# Substitutions in a minibinder against calcium and integrin-binding family member 4

The target is calcium and integrin-binding family member 4, isoform B.

Target sequence: MPRKRRWQPGKLSALTFLTKKEIIRIQRTFQSFCPEEKDYREEKLTSKQMCSWPELKVNPFRDRICKVFSCDGTFSFEDVLGMASIFSDRASPRLKAEYAFYIYDLNEDGFIDKEDLQSIIRRLLNTEYLKKEDLIALTTRILGEADLIQDNMLSLAEFEHAMSKSPDFLHSFRIRF

Starting binder sequence: MSKLEKLRDLLKNDDADGVSVFALVSALPWDIYNEVIEKAYDSGDFDGIEEAFKEELRKFFRDLQ

Structure prediction before any mutation:
Amino acid sequence: MPRKRRWQPGKLSALTFLTKKEIIRIQRTFQSFCPEEKDYREEKLTSKQMCSWPELKVNPFRDRICKVFSCDGTFSFEDVLGMASIFSDRASPRLKAEYAFYIYDLNEDGFIDKEDLQSIIRRLLNTEYLKKEDLIALTTRILGEADLIQDNMLSLAEFEHAMSKSPDFLHSFRIRF
Amino acid sequence: MSKLEKLRDLLKNDDADGVSVFALVSALPWDIYNEVIEKAYDSGDFDGIEEAFKEELRKFFRDLQ
Repeated sequence: MPRKRRWQPGKLSALTFLTKKEIIRIQRTFQSFCPEEKDYREEKLTSKQMCSWPELKVNPFRDRICKVFSCDGTFSFEDVLGMASIFSDRASPRLKAEYAFYIYDLNEDGFIDKEDLQSIIRRLLNTEYLKKEDLIALTTRILGEADLIQDNMLSLAEFEHAMSKSPDFLHSFRIRF
Repeated sequence: MSKLEKLRDLLKNDDADGVSVFALVSALPWDIYNEVIEKAYDSGDFDGIEEAFKEELRKFFRDLQ
């Protein structure tokens, strides 16, 4: 007999930053991608299926979000709840900063360099119309102040330190599933 | 003071903390994204939300300059 995953909304609420209502809503959306006769708790969504969710489809970082939160390109229901917990209003500032770093570290080398910052800003601003000079000036200014080691890169520690002092970003860094 | 006004003030100050600049440059597009999504859910109309998001970002960038 295949082993059935045990899941109860109240128990998952105690293990996540999500309310029972939020968990039930996410469950309904997850189930809509699963065959009706299958137990959704045994199913996984592909990153392509996850990116079709309205909340992710239009997000300029959807590829990074899926890369960071999936397990080998797929999402169990618990993986989706974990992702939603990080993006909720109730996740701690430090936890949000950590995952924002992972999302912004586009080449996954453990640092956010000048090229990463330019790419992040292009995605955030959709900068087909931003002059290259303005982008270079902005990224140079950001690194010149945030880069404590003066190596033109932000480590996780430098990024967390920076973002923990900047509540405006942490409050905006959310997705309401 | 709005986040946009804060960012404008920081960008005019050559000594402003680059951390604060980056935090606001990041925060404002995330706010716009969340507003666009919320409006789509309120109306039930998801057609054109990608273009709506791009247009609001374009306005934000113009207002920033």

All structures and outcomes described here are model predictions, not experimental measurements.

1. The first mutant adds K3D/L57V to the starting design, which serves as the current lead. Binder Lys3, in helix 1, rests against target Asp168, and binder Leu57, in helix 3, grazes target Leu124. Computed binding goes down, and the pair is dropped. Asp3 finds no stable partner, while Val57 only brushes target Leu125 and Asn126. Replacing a positive charge with a negative one near Asp168 is a plausible cause, although the two effects are not separated.

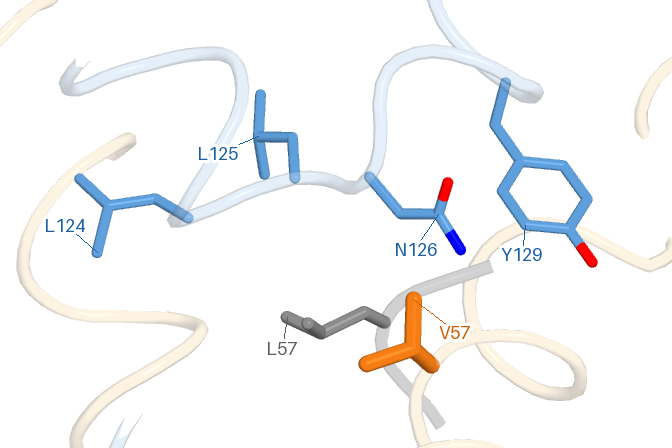
Binder substitution L57V beside target Leu124, Leu125, Asn126 and Tyr129, with the old side chain in gray, the new one in orange and target residues in blue. These views use one predicted model apiece and draw its polar contacts as dashes; the description keeps to bonds found in a majority of the models.

2. G18Y/Y33V changes two positions in helix 2. Binder Gly18 makes only faint contact with target Arg141, Ile142 and Glu145. Binder Tyr33 lies against target Glu55, Val58, Asn59 and Ile175 and hydrogen-bonds to the Glu55 backbone. The pair is computed to be favorable, and this mutant becomes the current lead. Tyr18 covers target Leu138, Arg141, Ile142 and Glu145, and the backbones of binder residues 18 and 19 both hydrogen-bond to Glu145. Val33 keeps only the contact with target Val58. The gain may come from replacing a flexible glycine in a helix, from removing bulk at position 33, or from both.

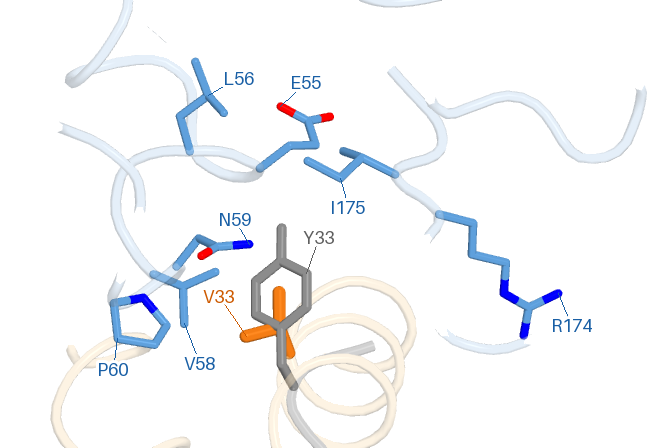
Binder substitution Y33V, shown with target residues including Glu55, Val58, Asn59 and Ile175.

3. A27N replaces a helix 2 alanine that sits against target Phe169. The modelled interaction gets weaker, so Ala27 stays. Asn27 touches target Phe169 and Ser172, but binder Ser26 loses target Phe169 and binder Leu24 loses target Asp168. A larger, polar side chain probably fits this close approach less well and disturbs its neighbors.

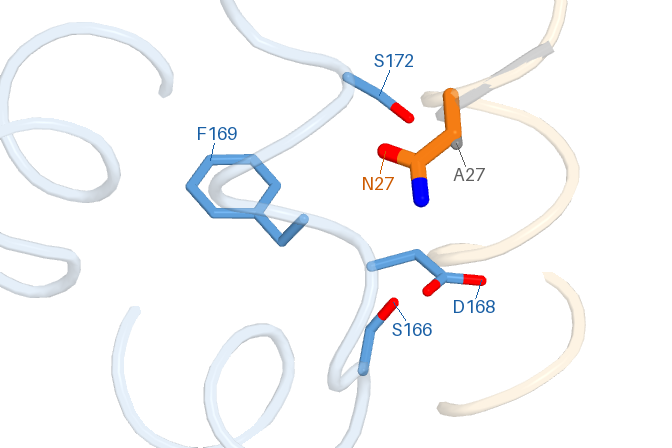
Binder substitution A27N near target Ser166, Asp168, Phe169 and Ser172.

4. Y18I exchanges the binder tyrosine that spans target Leu138, Arg141, Ile142 and Glu145 for a branched aliphatic residue. Computed binding is about the same, and the current lead keeps Tyr18. Ile18 contacts only target Glu145, and binder Val19 loses its backbone hydrogen bond to that residue. Elsewhere, binder Ser26 picks up target Tyr104. The broad footprint of the tyrosine ring therefore appears dispensable.

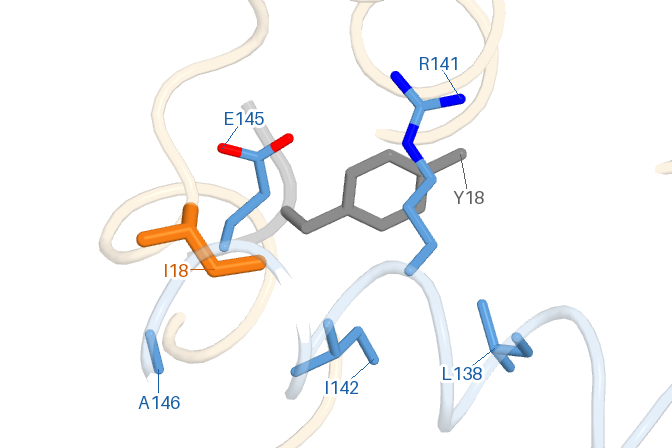
Binder substitution Y18I with target Leu138, Arg141, Ile142, Glu145 and Ala146.

5. Y41E/E50V alters helices 2 and 3. Binder Tyr41 hydrogen-bonds to target Arg25 and Glu55, while binder Glu50 lies against target Lys57 and forms a salt bridge with target Arg62. The pair is computed to be strongly unfavorable and is not kept. The binder shifts on the target. Glu41 forms a salt bridge with Arg25 but sits close to the negative Glu55, and Val50 has no lasting contact. Repulsion at one site and a lost charge pair at the other could both contribute.

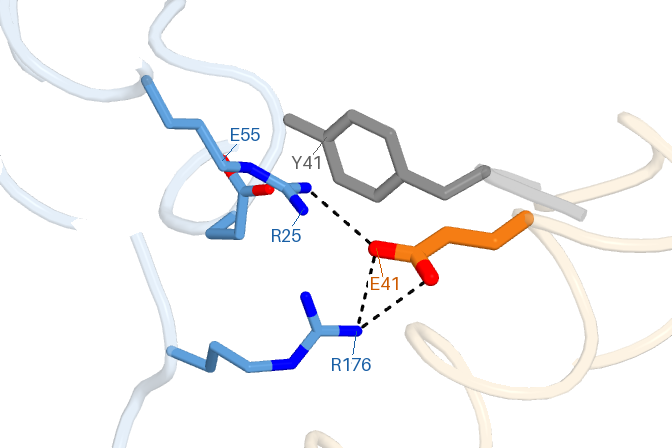
Binder substitution Y41E with target Arg25, Glu55 and Arg176.

6. D17S/E50F replaces two acidic binder residues: Asp17, in a loop near the like-charged target Glu145, and Glu50, the partner of target Lys57 and Arg62. Computed binding goes down sharply, leaving the current lead in place. Ser17 just reaches Glu145, and Phe50 only skims target Val58. The binder moves, and its Tyr41 loses target Glu55. Removing Asp17 should if anything relieve repulsion, so the loss of Glu50 is the likelier cause.

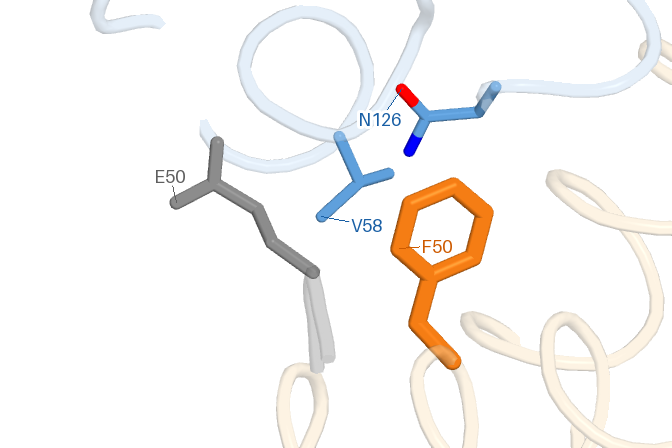
Binder substitution E50F with target Val58 and Asn126, the old binder overlaid on the new pose.

7. In A16E/E50Y, the binder gives up loop residue Ala16, which lightly touches target Arg141 and Glu145, and Glu50, with its contacts to target Lys57 and Arg62. The modelled interaction gets much weaker, and neither substitution is carried forward. Glu16 holds no steady contact, Tyr50 grazes target Val58 and Pro60, and binder Ile37 and Ile49 come away from target Pro54. Three different uncharged replacements for Glu50 have now accompanied large losses. This suggests that its salt bridge matters, though each came with a second substitution.

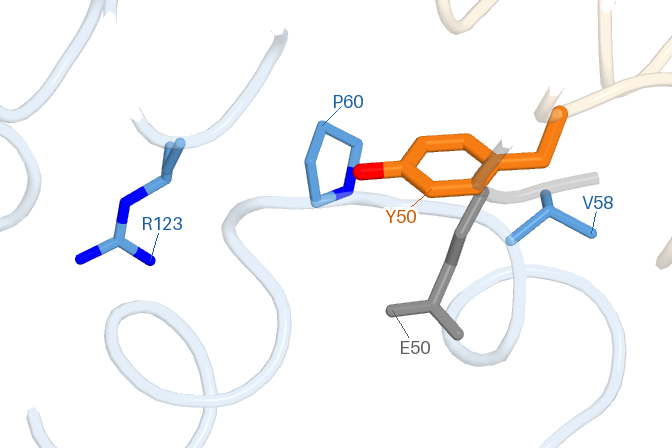
Binder substitution E50Y with target Val58, Pro60 and Arg123, the old binder overlaid on the new pose.

8. S26N/P29V changes the middle of helix 2, where binder Ser26 touches target Phe169 and binder Pro29 touches target Leu124. Computed binding goes up, making this mutant the current lead. Asn26 hydrogen-bonds to target Tyr104 and fits against Tyr104, Leu124 and Phe169. Val29 keeps the Leu124 contact, and the backbone of binder Ala27 gains a hydrogen bond to target Ser172. The longer reach of asparagine may help, as may removing a proline, which lacks the backbone NH that a regular helix uses.

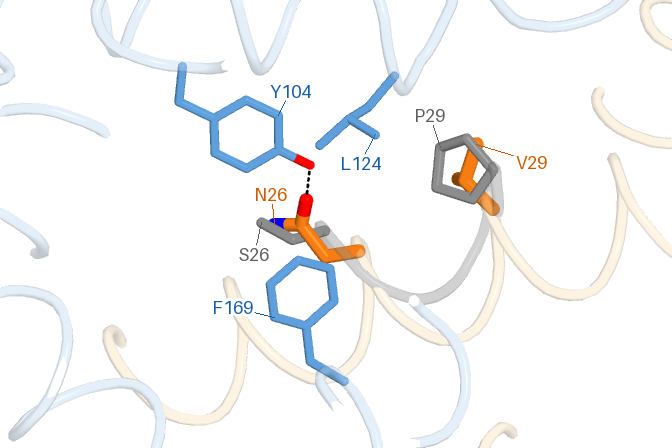
Binder substitutions S26N/P29V with target Tyr104, Leu124 and Phe169.

9. I49M replaces a helix 3 isoleucine that contacts target Lys57 and Val58. The modelled interaction gets stronger, and Met49 joins the current lead. The methionine lies against target Pro54 and Val58. Binder Tyr41 also reaches Pro54, while binder Ile37 leaves it and binder Glu50 leaves target Lys57. A flexible, unbranched side chain probably follows this nonpolar patch better than isoleucine does.

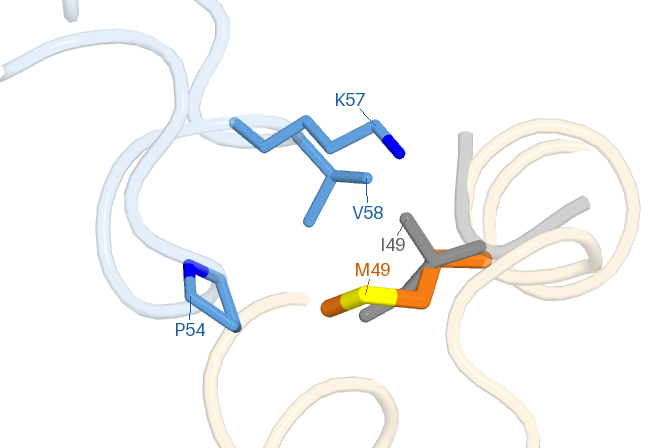
Binder substitution I49M with target Pro54, Lys57 and Val58.

10. N13T/Y41K changes binder Asn13, a loop residue with no stable target contact, and binder Tyr41, which touches target Pro54 and hydrogen-bonds to target Glu55. The pair is computed to be roughly neutral and is not adopted. Thr13 also lacks a partner. Lys41 forms a salt bridge with Glu55 and a hydrogen bond to the backbone of target Arg176, but it lies near the positive target Arg25. The new polar contacts may just offset that repulsion and the lost ring packing.

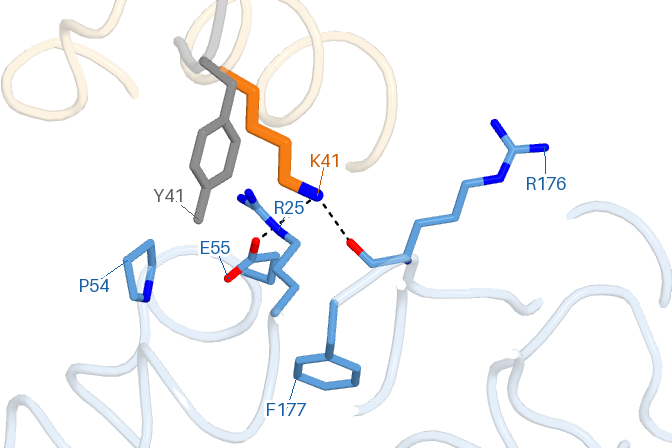
Binder substitution Y41K with target Arg25, Pro54, Glu55, Arg176 and Phe177.

11. N26S/V29T replaces binder Asn26, which hydrogen-bonds to target Tyr104 and touches target Phe169, and binder Val29, which rests on target Leu124. Computed binding hardly moves, and the current lead stands. Ser26 contacts Leu124 and Phe169 without the Tyr104 bond. Thr29 stays on Leu124 and adds a hydrogen bond to its backbone. Either the new bond compensates for the lost one, or the gain in mutant 8 owes more to removing proline than to adding asparagine.

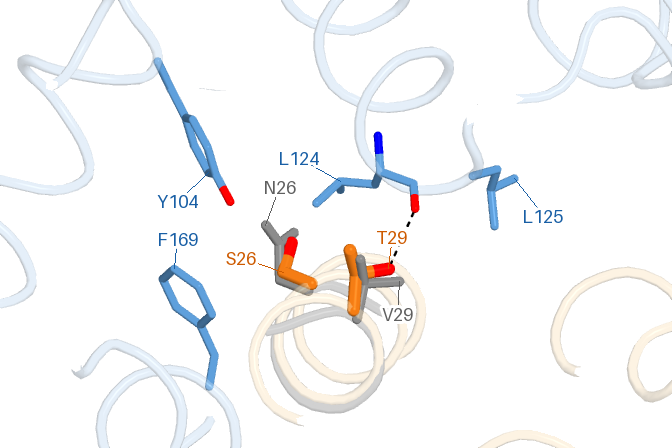
Binder substitutions N26S/V29T with target Tyr104, Leu124, Leu125 and Phe169.

12. N26S/V33A shortens binder Asn26, the partner of target Tyr104 and Phe169, and binder Val33, which now sits against target Asn59. This combination is computed to be unfavorable and is dropped. Ser26 retains only Phe169, Ala33 scarcely reaches target Val58, and binder Ala27 loses its backbone bond to target Ser172. Because serine is tolerated in mutant 11, alanine may be too small for position 33. However, Ser26 here lacks any help from Thr29, so the cause remains uncertain.

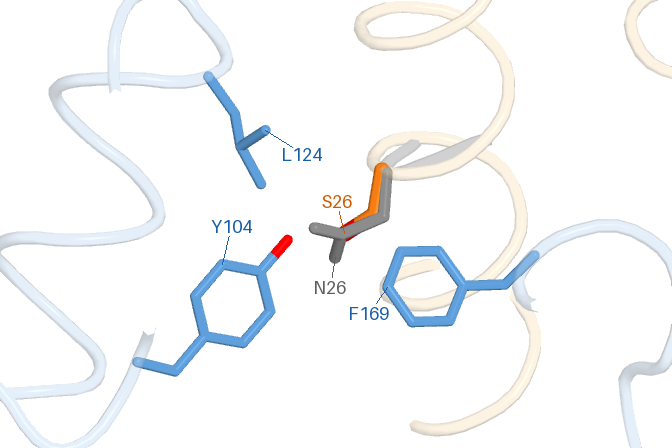
Binder substitution N26S with target Tyr104, Leu124 and Phe169.

13. Y41K/E56R changes binder Tyr41, which contacts target Pro54 and Glu55, along with binder Glu56, a helix 3 residue with no steady target partner. The modelled interaction is about as strong as before, so the current lead is unchanged. Lys41 again pairs with Glu55 and bonds to the backbone of target Arg176, with target Arg25 close by. Arg56 makes no lasting contact. Together with mutant 10, this suggests that lysine is an even trade for tyrosine at position 41.

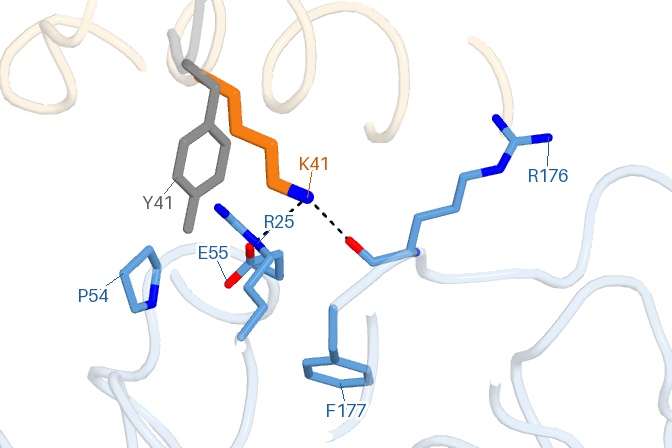
Binder substitution Y41K among target Arg25, Pro54, Glu55, Arg176 and Phe177.

14. V36F/F60W enlarges two binder side chains: Val36 in helix 2, which touches target Val58, and Phe60 in helix 3, which grazes target Leu125. Computed binding goes down steeply, and both are discarded. Phe36 has no stable target contact, and Trp60 still only grazes Leu125. Binder Tyr41 and Met49 lose target Pro54, and binder Phe61 loses target Tyr129. The added bulk may disturb how the binder's helices fit together, though the contacts do not establish this.

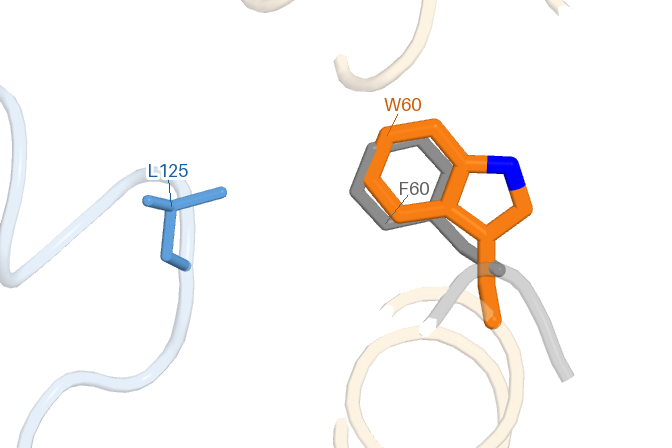
Binder substitution F60W beside target Leu125.

15. K3Y/L24H replaces binder Lys3 in helix 1 and Leu24 in helix 2, both of which lie against target Asp168. The modelled interaction gets weaker, and the current lead is retained. Tyr3 hydrogen-bonds to the Asp168 backbone and to target Ser172, whereas His24 only brushes target Ser166. Losing the leucine packing or the lysine charge may outweigh the added hydrogen bonds. The charge explanation would also fit mutant 1.

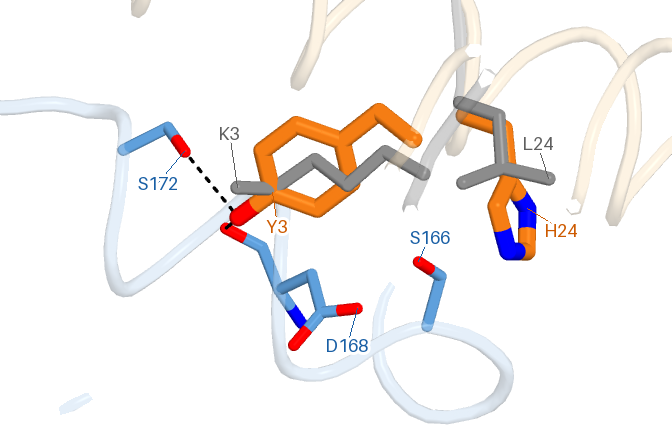
Binder substitutions K3Y/L24H with target Ser166, Asp168 and Ser172.

16. D31F replaces a helix 2 aspartate that hydrogen-bonds to target Ser172. The substitution is computed to be unfavorable, so Asp31 stays. Phe31 makes only glancing contact with Ser172, and binder Arg58 loses target Tyr129, although binder Val25 and Asn26 gain target Leu124. The ring probably gives up a useful polar bond without finding a nonpolar surface in return.

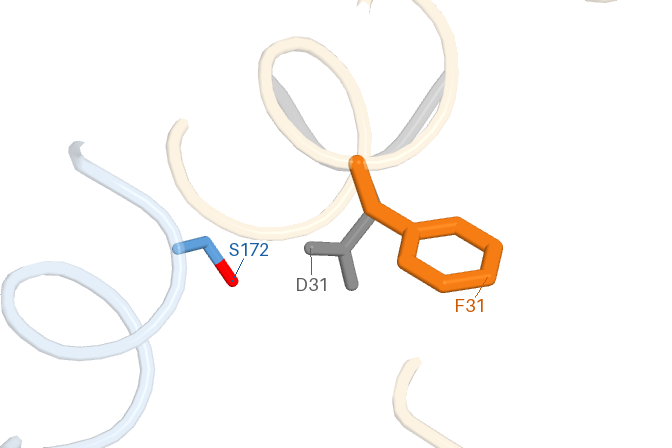
Binder substitution D31F beside target Ser172.

The best design overall is mutant 9, which carries G18Y/S26N/P29V/Y33V/I49M. Its computed binding is far stronger than that of the starting design, and its interface is predicted with confidence.

Final binder sequence: MSKLEKLRDLLKNDDADYVSVFALVNALVWDIVNEVIEKAYDSGDFDGMEEAFKEELRKFFRDLQ

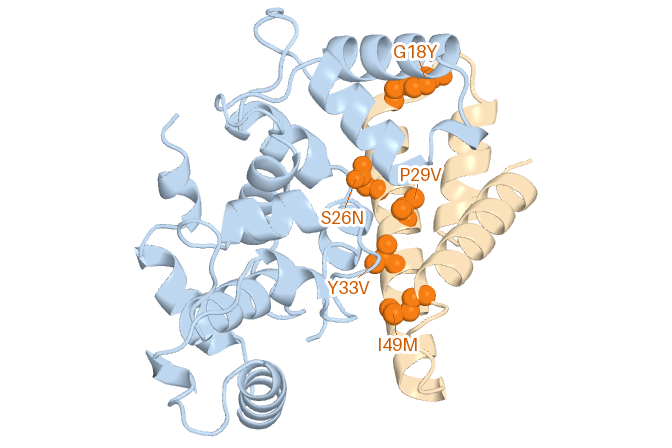
The whole final complex, with the target in pale blue, the binder in pale orange and the side chains that differ from the start as orange spheres.

The predictions favor a binder whose helix 2 lays nonpolar side chains along the target. Binder Phe22 meets target Leu117, Ile120, Ile121, Ile142 and Met163. Binder Trp30 sits among target Phe87, Phe169, Phe173 and Ile175 and hydrogen-bonds to target Tyr104. Neither position is varied, so their importance is inferred from contacts alone. Around them, the favored binders have tyrosine or isoleucine at 18, a small alanine at 27 and valine at 33. At 26 and 29, asparagine with valine does about as well as serine with threonine, and both combinations avoid proline.

The target's Pro54 and Val58 patch is predicted to prefer methionine over isoleucine at binder position 49. The predictions also favor matched polar partners: binder Asp31 for target Ser172, binder tyrosine or lysine at 41 for target Glu55, and probably binder Glu50 near target Arg62, although that salt bridge is not a steady contact in the final model.

They disfavor asparagine at binder position 27 and phenylalanine at 31. On the less direct evidence of paired substitutions, they also argue against replacing binder Glu50 with a nonpolar or aromatic residue, placing an acid at 41, giving up Lys3 or Leu24, shrinking Val33, or enlarging positions 36 and 60 together.